The target is the protein with UniProt accession O46895: MGSNKIKNLVQYEIQDFVSLNKMDTKSHDSLNLNVSKKSRYLLHRVLTNQLINNRSGNACTKTRSEVEGGGKKPWKQKGTGNARAGSSNSPLWKGGGVTFGPKPRTFSNKTNKKERLLALTTALYLKSNNTKVINLDNLDFTNLKTRDLVIKCSNLIENYKKDQKILFVAEPTASGLWRYVKNISNVDLIYTTGLDLKKILQAHHIIFTCKALNDVKEVFNEQ

The starting antibody Fv, numbered sequentially along each chain, is: VH: EVQLVESGGGLVKPGGSLRLSCAASGFTFDDYYMQWVRQAPGKGLEWVGEIYPSSKSTDYNEKFKSRFTISLDNSKNTLYLQMGSLRAEDTAVYYCARESYTLYDWGPGYYFDSWGQGTTVTVSS VL: DIVMTQSPDSLAVSLGERATISCKASQSVDYSVSSYMNWYQQKPGQPPKLLIYDASNRATGIPARFSGSGSGTDFTLTISSLEPEDFATYYCQQSSWWPYTFGQGTKLEIK

Structure prediction before any mutation:
């Protein structure tokens, strides 16, 4: 197997968030996205590592559970006639009461930067039909209300449903947008300095600002 | 409530072409990889290929890649299989199927959880 | 391509008895922590029906008499006490890598 990735050009039409329907001349921008040939398996592995790292503070609960189950029953010793060749579910912390040390290191497994970037670009490619780019240059954040933001999102997104999640991806200097997004339960925001695979995958619609799109071109060019 | 309904099968001469359709309902079409699988009379199952509706990314069994094309119409929630240069060995029931994986459901598992009833293609001179 | 070989090709078993069907892959179908082996049941004139996914997990609505086991290249489907509706053809299928491939099928018949 030669390369496990393919570059794909994705084009986006840029929309003015204030007016939404007023581009006499259509503007476009694009990303070159590396896409894994084994995308579903890559996304699963990188996402699993992210979720494990987020749960590192829960080690106490797992330790108690492990001790409680560890020495008493190889639960499958009588299950199916033969000793189970199957997986043990967990087990074993065979070492029952000594799981403290190894477990934390296991839960902090590192995904290398190149693999994480490939997962991000692969996810963005798979969601490209539900991604839009907006220009925020004319948005006045004074006296803007949360309701106005909801209305603008509903106009930007065809067949908008309130139970669908919307993710804004913005440049770090766009801090004014957070004030409004935080008040809308189905809308979330990430910055280009903190791209997050879980949030990208959870989103039904992704909205880049123009400046954020330029920032990610720099991040993704490291590939 | 998930429903997949194939159509477009029929009798066709060798060297001919045929387009199969699969109408999908009861789920969010854009979220799932969609599959084509065929079964020759009295034979086992053979994977033809797949498409992801949101990105239109496709993968094919290499055996069919030069003659078969998978496409779709998102506005109609309809999957297509365009078959060309048909041969007698292409005689089969053709199923569409939905794969369980979505970008929103992160459990491991890549299996076909819903199948249509199939449409029969007969290639005969 | 990963070749899936089932044995036996056919099996005659009495009602209430155990049936065991094996599936061997030409190379491992494990990836990360999962074995990507699925089992389907098919009755004449019907599409396949999912029974077991990822080697050992029963699909929703599948009776407990169906179980799967194995890892790597060697997998087994077991039906612990056969009922009349279980007489069908069974296929294993790997979803570890493209092309997805199926076993040749095992026909389960009443003895």
């Amino acid at each position: 197997m030669g390369s496990n990735k393919i570059k794909n050009l994705v084009q986006y039409e840029i929309q003015d968030f204030v007016s939404l329907n007023k581009m006499d001349t259509k503007s476009h921008d694009s990303l070159n996205l590396n896409v894994s040939k084994k995308s579903r398996y890559l996304l699963h592995r990188v996402l699993t590592n992210q979720l494990i790292n987020n749960r590192s503070g829960n080690a106490c609960t797992k330790t108690r559970s492990e001790v409680e189950g560890g020495g008493k029953k190889p639960w499958k010793q009588k299950g199916t006639g033969n000793a189970r060749a199957g997986s043990s579910n967990s087990p074993l912390w065979k070492g029952g009461g000594v799981t403290f040390g190894p477990k934390p290191r296991t839960f902090s497994n590192k995904t290398n930067k190149k693999e994480r970037l490939l997962a991000l670009t692969t996810a963005l490619y798979l969601k490209s039909n539900n991604t839009k780019v907006i220009n925020l240059d004319n948005l006045d954040f004074t006296n803007l209300k949360t309701r106005d933001l909801v209305i603008k999102c509903s106009n930007l997104i065809e067949n908008y449903k309130k139970d669908q999640k919307i993710l804004f991806v913005a440049e770090p200097t766009a801090s004014g947008l957070w004030r409004y997004v935080k008040n809308i339960s189905n809308v979330d925001l990430i910055y280009t300095t903190g791209l997050d695979l879980k949030k990208i995958l959870q989103a039904h619609h992704i909205i880049f600002t123009c400046k954020a799109l330029n920032d990610v071109k720099e991040v993704f060019n490291e590939q | 409530e998930v429903q997949l309904v194939e159509s477009g099968g029929g009798l066709v001469k060798p060297g001919g072409s045929l387009r199969l359709s699969c109408a999908a309902s009861g789920f969010t079409f854009d979220d799932y990889y969609m599959q084509w699988v065929r079964q020759a009379p009295g034979k086992g199952l053979e994977w033809v290929g797949e498409i992801y509706p949101s990105s239109k990314s496709t993968d094919y069994n290499e055996k069919f890649k030069s003659r078969f094309t998978i496409s779709l119409d998102n506005s109609k929630n309809t999957l297509y299989l365009q078959m060309g240069s048909l041969r007698a060995e292409d005689t089969a029931v053709y199923y569409c199927a939905r794969e369980s994986y979505t970008l929103y459901d992160w459990g491991p598992g890549y299996y076909f959880d819903s199948w249509g009833q199939g449409t029969t293609v007969t290639v005969s001179s | 391509d990963i070749v899936m070989t089932q044995s036996p090709d056919s099996l005659a078993v009495s009602l209430g008895e155990r049936a065991t069907i094996s599936c061997k892959a030409s190379q491992s179908v494990d990836y990360s922590v999962s074995s990507y082996m699925n089992w389907y049941q098919q009755k004449p004139g019907q599409p396949p029906k999912l029974l077991i996914y990822d080697a050992s997990n029963r699909a929703t609505g599948i009776p407990a008499r169906f179980s799967g086991s194995g890892s790597g290249t060697d997998f087994t489907l077991t039906i612990s006490s056969l009922e009349p509706e279980d007489f069908a053809t069974y296929y294993c299928q790997q979803s570890s890598w493209w092309p997805y491939t199926f076993g040749q099928g095992t026909k389960l018949e009443i003895k």

All structures and outcomes here are computed, and none is confirmed by experiment.

## Round 1: VH 35 and 101

The substitutions are VH Gln35 to Phe and Tyr101 to Gln. The original glutamine grazes target Arg40, and the tyrosine rests against it. This variant is dropped, as it is predicted to bind worse. No reliable pose emerges, so a lost ring at 101 and crowding at 35 both remain possible causes.

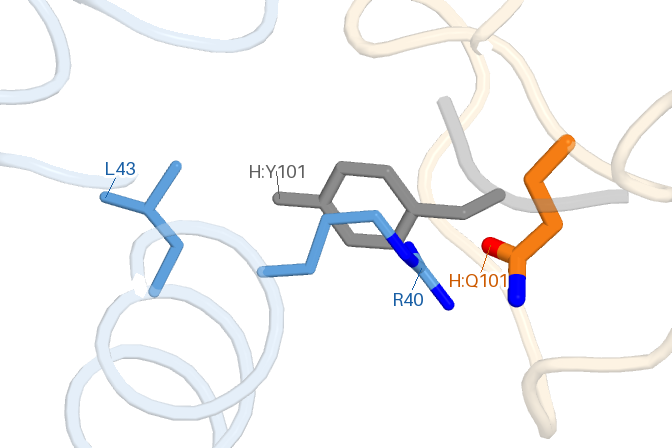
VH Tyr101 to Gln, with the old side chain gray, the new one orange, and target Arg40 and Leu43 blue. In every panel, a dashed line is a polar contact in that particular model; only those that persist from model to model count as bonds in the text.

## Round 2: VH 99 and 106

VH Glu99 to Thr accompanies VH Trp106 to Tyr. The glutamate forms a salt bridge with target Arg40, while the tryptophan lies against target Leu47, Lys198, Leu201 and Gln202. Predicted binding regresses from the current lead, still the starting design. The new contacts are uncertain, but losing the charge or shrinking the ring could be responsible.

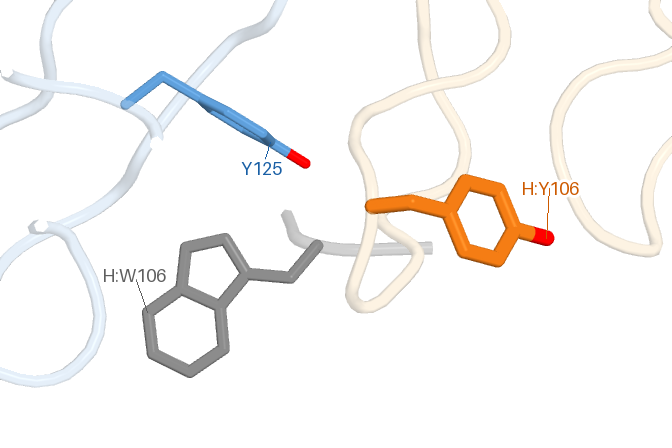
VH Trp106 to Tyr, with target Tyr125 and the old binder overlaid on the new pose.

## Round 3: VH 55 and 107, VL 98

This round combines VH Ser55 to Tyr, VH Gly107 to Leu and VL Trp98 to Phe. The serine touches target Tyr125 and Leu126, the glycine has no steady partner, and the tryptophan meets target Lys38 and Arg40. Under these substitutions, predicted affinity goes down. Without a dependable pose, the contacts cannot explain why.

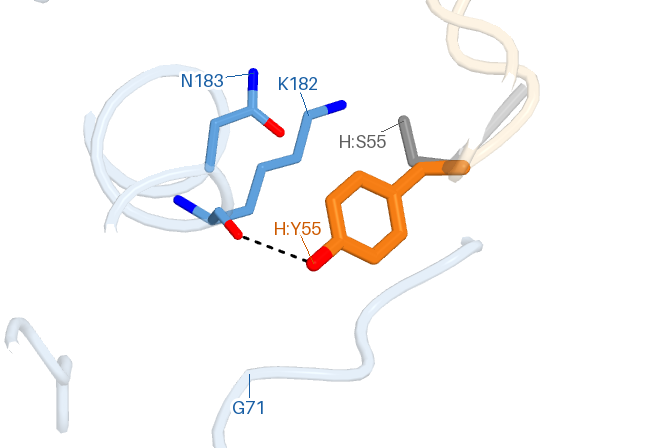
VH Ser55 to Tyr, with target Gly71, Lys182 and Asn183 and the old binder overlaid on the new pose.

## Round 4: VH 35, 57 and 101

VH receives Gln35 to His, Ser57 to Trp and Tyr101 to Phe. The serine only brushes target Tyr125, and the other two sit by target Arg40. If these substitutions are made, binding is expected to be slightly better, and the variant becomes the current lead.

VH Trp57 now reaches target Ile6, Val35, Lys37 and Tyr125, while VH His35 and Phe101 keep their predecessors' contacts. The pose shifts, bringing VH Trp106 against target Leu43 and His44 and letting VL Tyr31 hydrogen-bond to target Arg45. A broad indole plausibly suits the largely nonpolar patch facing VH 57, though no single substitution can take the credit.

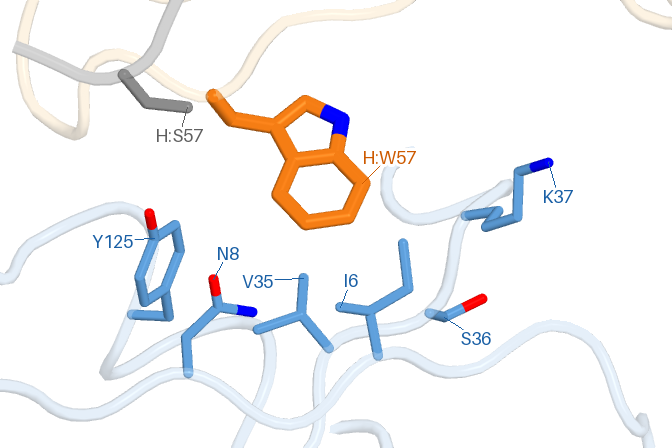
VH Ser57 to Trp, with target Ile6, Val35, Lys37 and Tyr125.

## Round 5: VH 35, 101 and 110

VH His35 to Gln and Phe101 to Tyr restore the starting residues beside target Arg40, while VH Tyr110 to Glu replaces a ring lying against target Arg40 and Tyr41. Predicted affinity afterward is greatly reduced, and the pose is unresolved. Glutamate may be a poor replacement for aromatic packing, but the reversions could also matter.

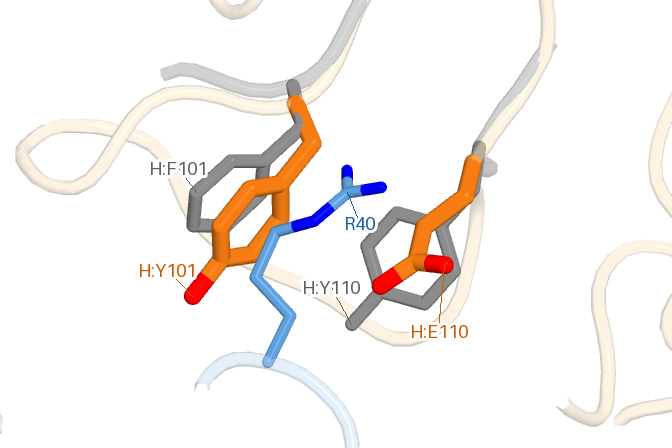
VH Tyr110 to Glu and Phe101 to Tyr, with target Arg40 and the old binder overlaid on the new pose.

## Round 6: VH 35, 101 and 104

VH His35 to Gln and Phe101 to Tyr now accompany VH Tyr104 to Phe. That tyrosine contacts target Lys127, Gln202, Ala203 and His204. The variant is dropped, with far worse modelled binding and no trustworthy pose. The missing hydroxyl may matter, although the reversions again confound the comparison.

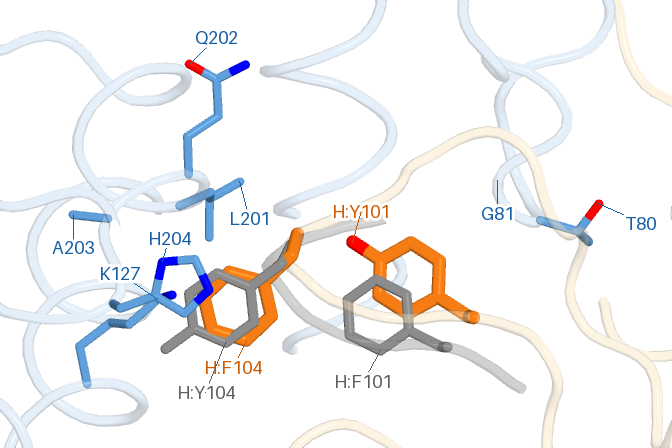
VH Tyr104 to Phe and Phe101 to Tyr, with target Lys127, Gln202, Ala203 and His204.

## Round 7: VL 97

VL Trp97 to Asn removes a ring that leans on target Lys38. Predicted binding is essentially unchanged from the current lead, which stays. The asparagine hydrogen-bonds to that lysine, and the pose shifts, gaining and losing contacts elsewhere. A polar contact apparently serves about as well as the ring.

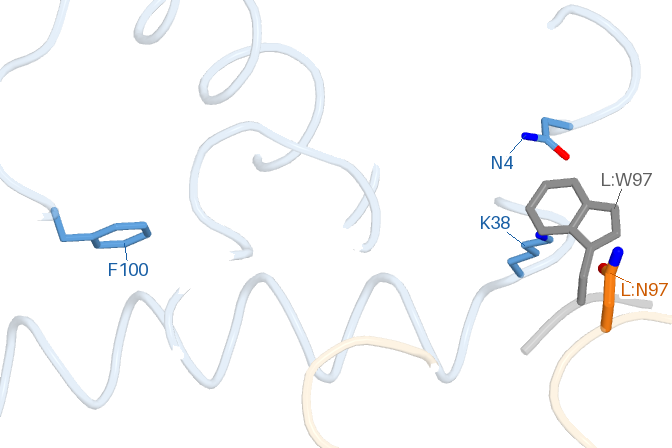
VL Trp97 to Asn, with target Asn4, Lys38 and Phe100.

## Round 8: VH 33, 35 and 101

VH Tyr33 to His joins VH His35 to Gln and Phe101 to Tyr. VH Tyr33 hydrogen-bonds to target Ser39 and presses against target Arg40. Under this combination, computed affinity falls sharply, leaving no clear pose. The shorter histidine may fail to span both partners, but its effect is not isolated.

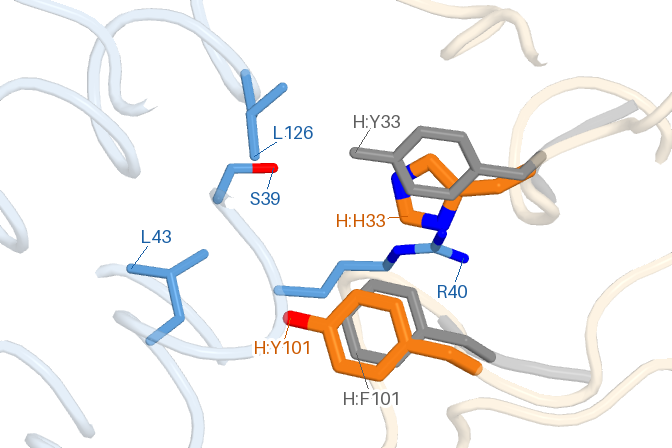
VH Tyr33 to His and Phe101 to Tyr, with target Ser39, Arg40, Leu43 and Leu126.

## Round 9: VH 35, 57 and 101

VH Trp57 to Asp, made with VH His35 to Gln and Phe101 to Tyr, removes the indole covering target Ile6, Val35, Lys37 and Tyr125. With these made, binding is expected to be far poorer. The pose is uncertain, but aspartate probably covers that patch badly. However, all four rounds sharing these reversions fare similarly, so the pair itself could be responsible.

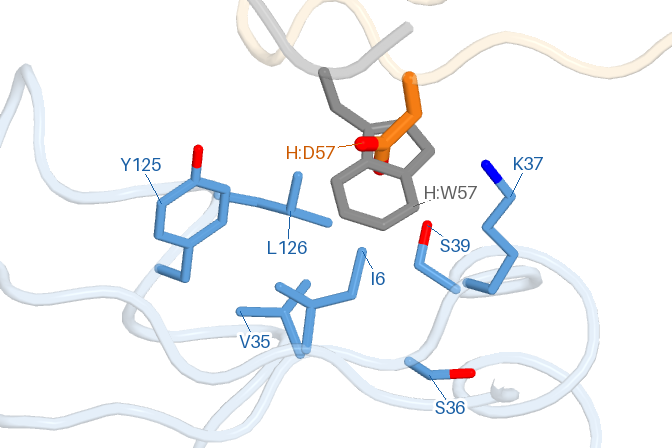
VH Trp57 to Asp, with target Ile6, Val35, Lys37 and Tyr125.

## Round 10: VL 34

VL Ser34 to Glu alters a CDR-L1 residue with no persistent target contact. Predicted affinity afterward is improved, and the substitution is carried forward. The glutamate finds no steady partner either, so contacts do not explain the gain. Longer-range attraction to this lysine-rich target is one possibility.

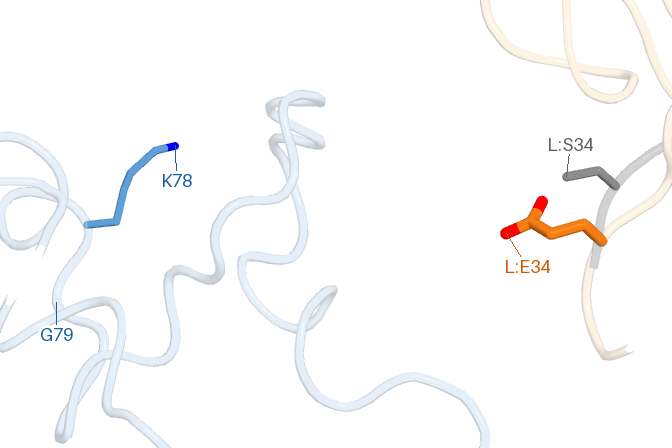
VL Ser34 to Glu, with target Lys78 and Gly79.

## Round 11: VH 35

VH His35 to Asp replaces a residue that just reaches target Arg40. The variant is predicted to bind far worse and is dropped. No convincing pose remains. A nearby arginine does not guarantee a salt bridge, and burying another acid close to VH Glu50 and Glu99 may be costly.

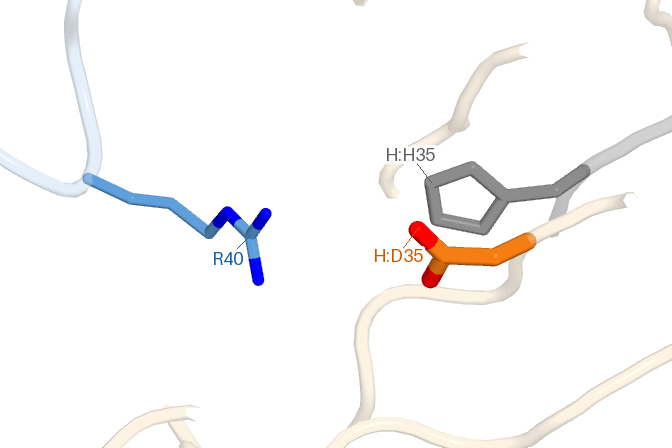
VH His35 to Asp, with target Arg40.

## Round 12: VH 56

VH Lys56 to Ala shortens a CDR-H2 side chain that has no stable target contact. Modelled binding improves on the current lead, and this variant takes its place.

The alanine only skims target Tyr125 and Ser128, but the pose shifts. The backbones of VH Pro53 and Ser54 gain hydrogen bonds to target Asn129, while the loop loses those to target Tyr125 and Leu126. VH Trp57 trades target Ile6 for Leu126. Removing a long, positive side chain may let the loop settle more comfortably.

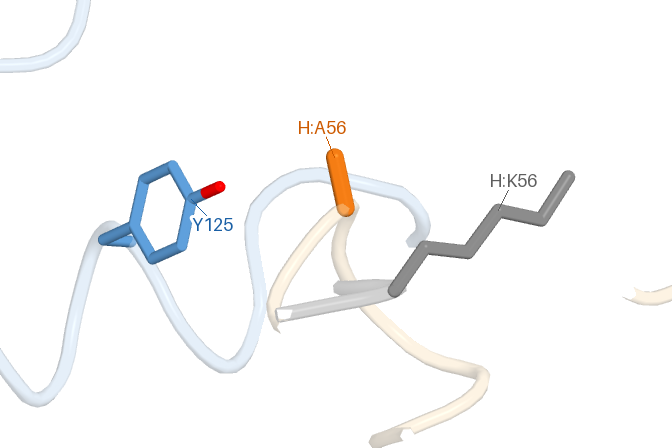
VH Lys56 to Ala, with target Tyr125.

## Round 13: VH 52

VH Tyr52 to Phe takes the hydroxyl off a ring resting on target Leu126. Under this substitution, predicted affinity holds about steady, and the current lead keeps its tyrosine. Phenylalanine meets the same leucine despite a shifted pose, suggesting that the ring does the work.

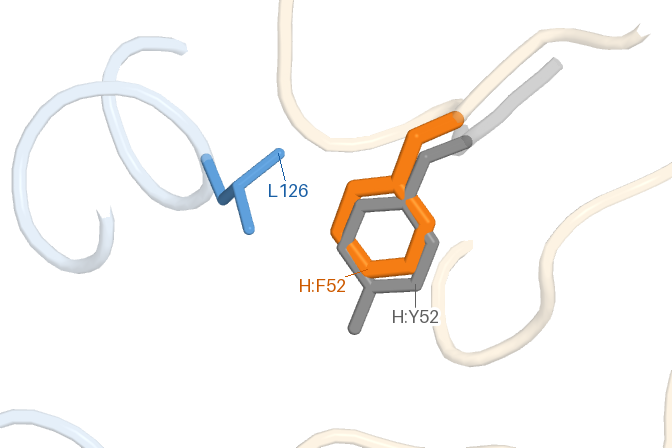
VH Tyr52 to Phe, with target Leu126.

## Round 14: VL 97

VL Trp97 to Asp replaces the ring beside target Lys38. If it is made, binding is expected to be slightly better, so it is kept. The pose adjusts and the aspartate forms a salt bridge with that lysine. Since the similarly sized asparagine makes little difference, charge probably supplies the small advantage.

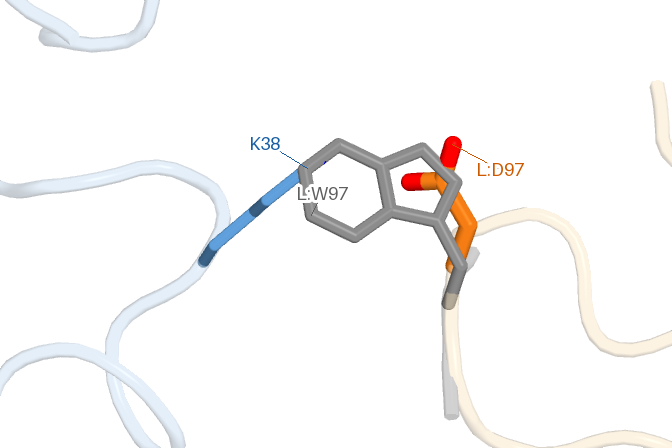
VL Trp97 to Asp, with target Lys38.

## What the predictions favor

The best design carries VH His35, Ala56, Trp57 and Phe101 with VL Glu34 and Asp97. Its predicted binding is far better than the starting design's, and its interface is modelled with moderate confidence.

Its sequence is: VH: EVQLVESGGGLVKPGGSLRLSCAASGFTFDDYYMHWVRQAPGKGLEWVGEIYPSSAWTDYNEKFKSRFTISLDNSKNTLYLQMGSLRAEDTAVYYCARESFTLYDWGPGYYFDSWGQGTTVTVSS VL: DIVMTQSPDSLAVSLGERATISCKASQSVDYSVESYMNWYQQKPGQPPKLLIYDASNRATGIPARFSGSGSGTDFTLTISSLEPEDFATYYCQQSSDWPYTFGQGTKLEIK

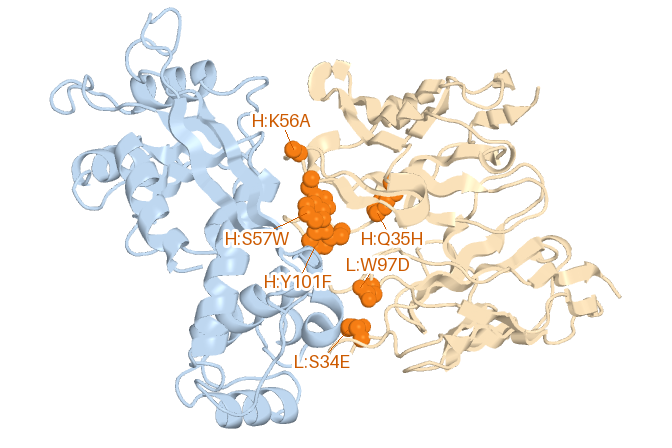
The final complex, with the target pale blue, the binder pale orange and side chains that differ from the start as orange spheres.

The predictions favor surrounding target Arg40 with acids at VH 50 and 99 and aromatic rings at VH 33, 101 and 110 and VL 98. Large nonpolar side chains cover the neighboring surfaces: a ring at VH 52 on target Leu126, VH Trp57 on target Val35 and Tyr125, and VH Leu103 and Trp106 around target Leu201. VH Tyr104 adds packing and hydrogen bonds near target Lys127 and Ala203. Most of these roles are inferred from contacts or combined substitutions.

Single substitutions favor aspartate at VL 97 facing target Lys38, glutamate at VL 34, and alanine over lysine at VH 56. Acid is not welcome everywhere, however, and aspartate at VH 35 is the clearest thing to avoid. More tentatively, the predictions discourage trading the interface's rings at VH 33, 57, 101 and 110 for smaller polar residues, or reverting VH His35 and Phe101 together.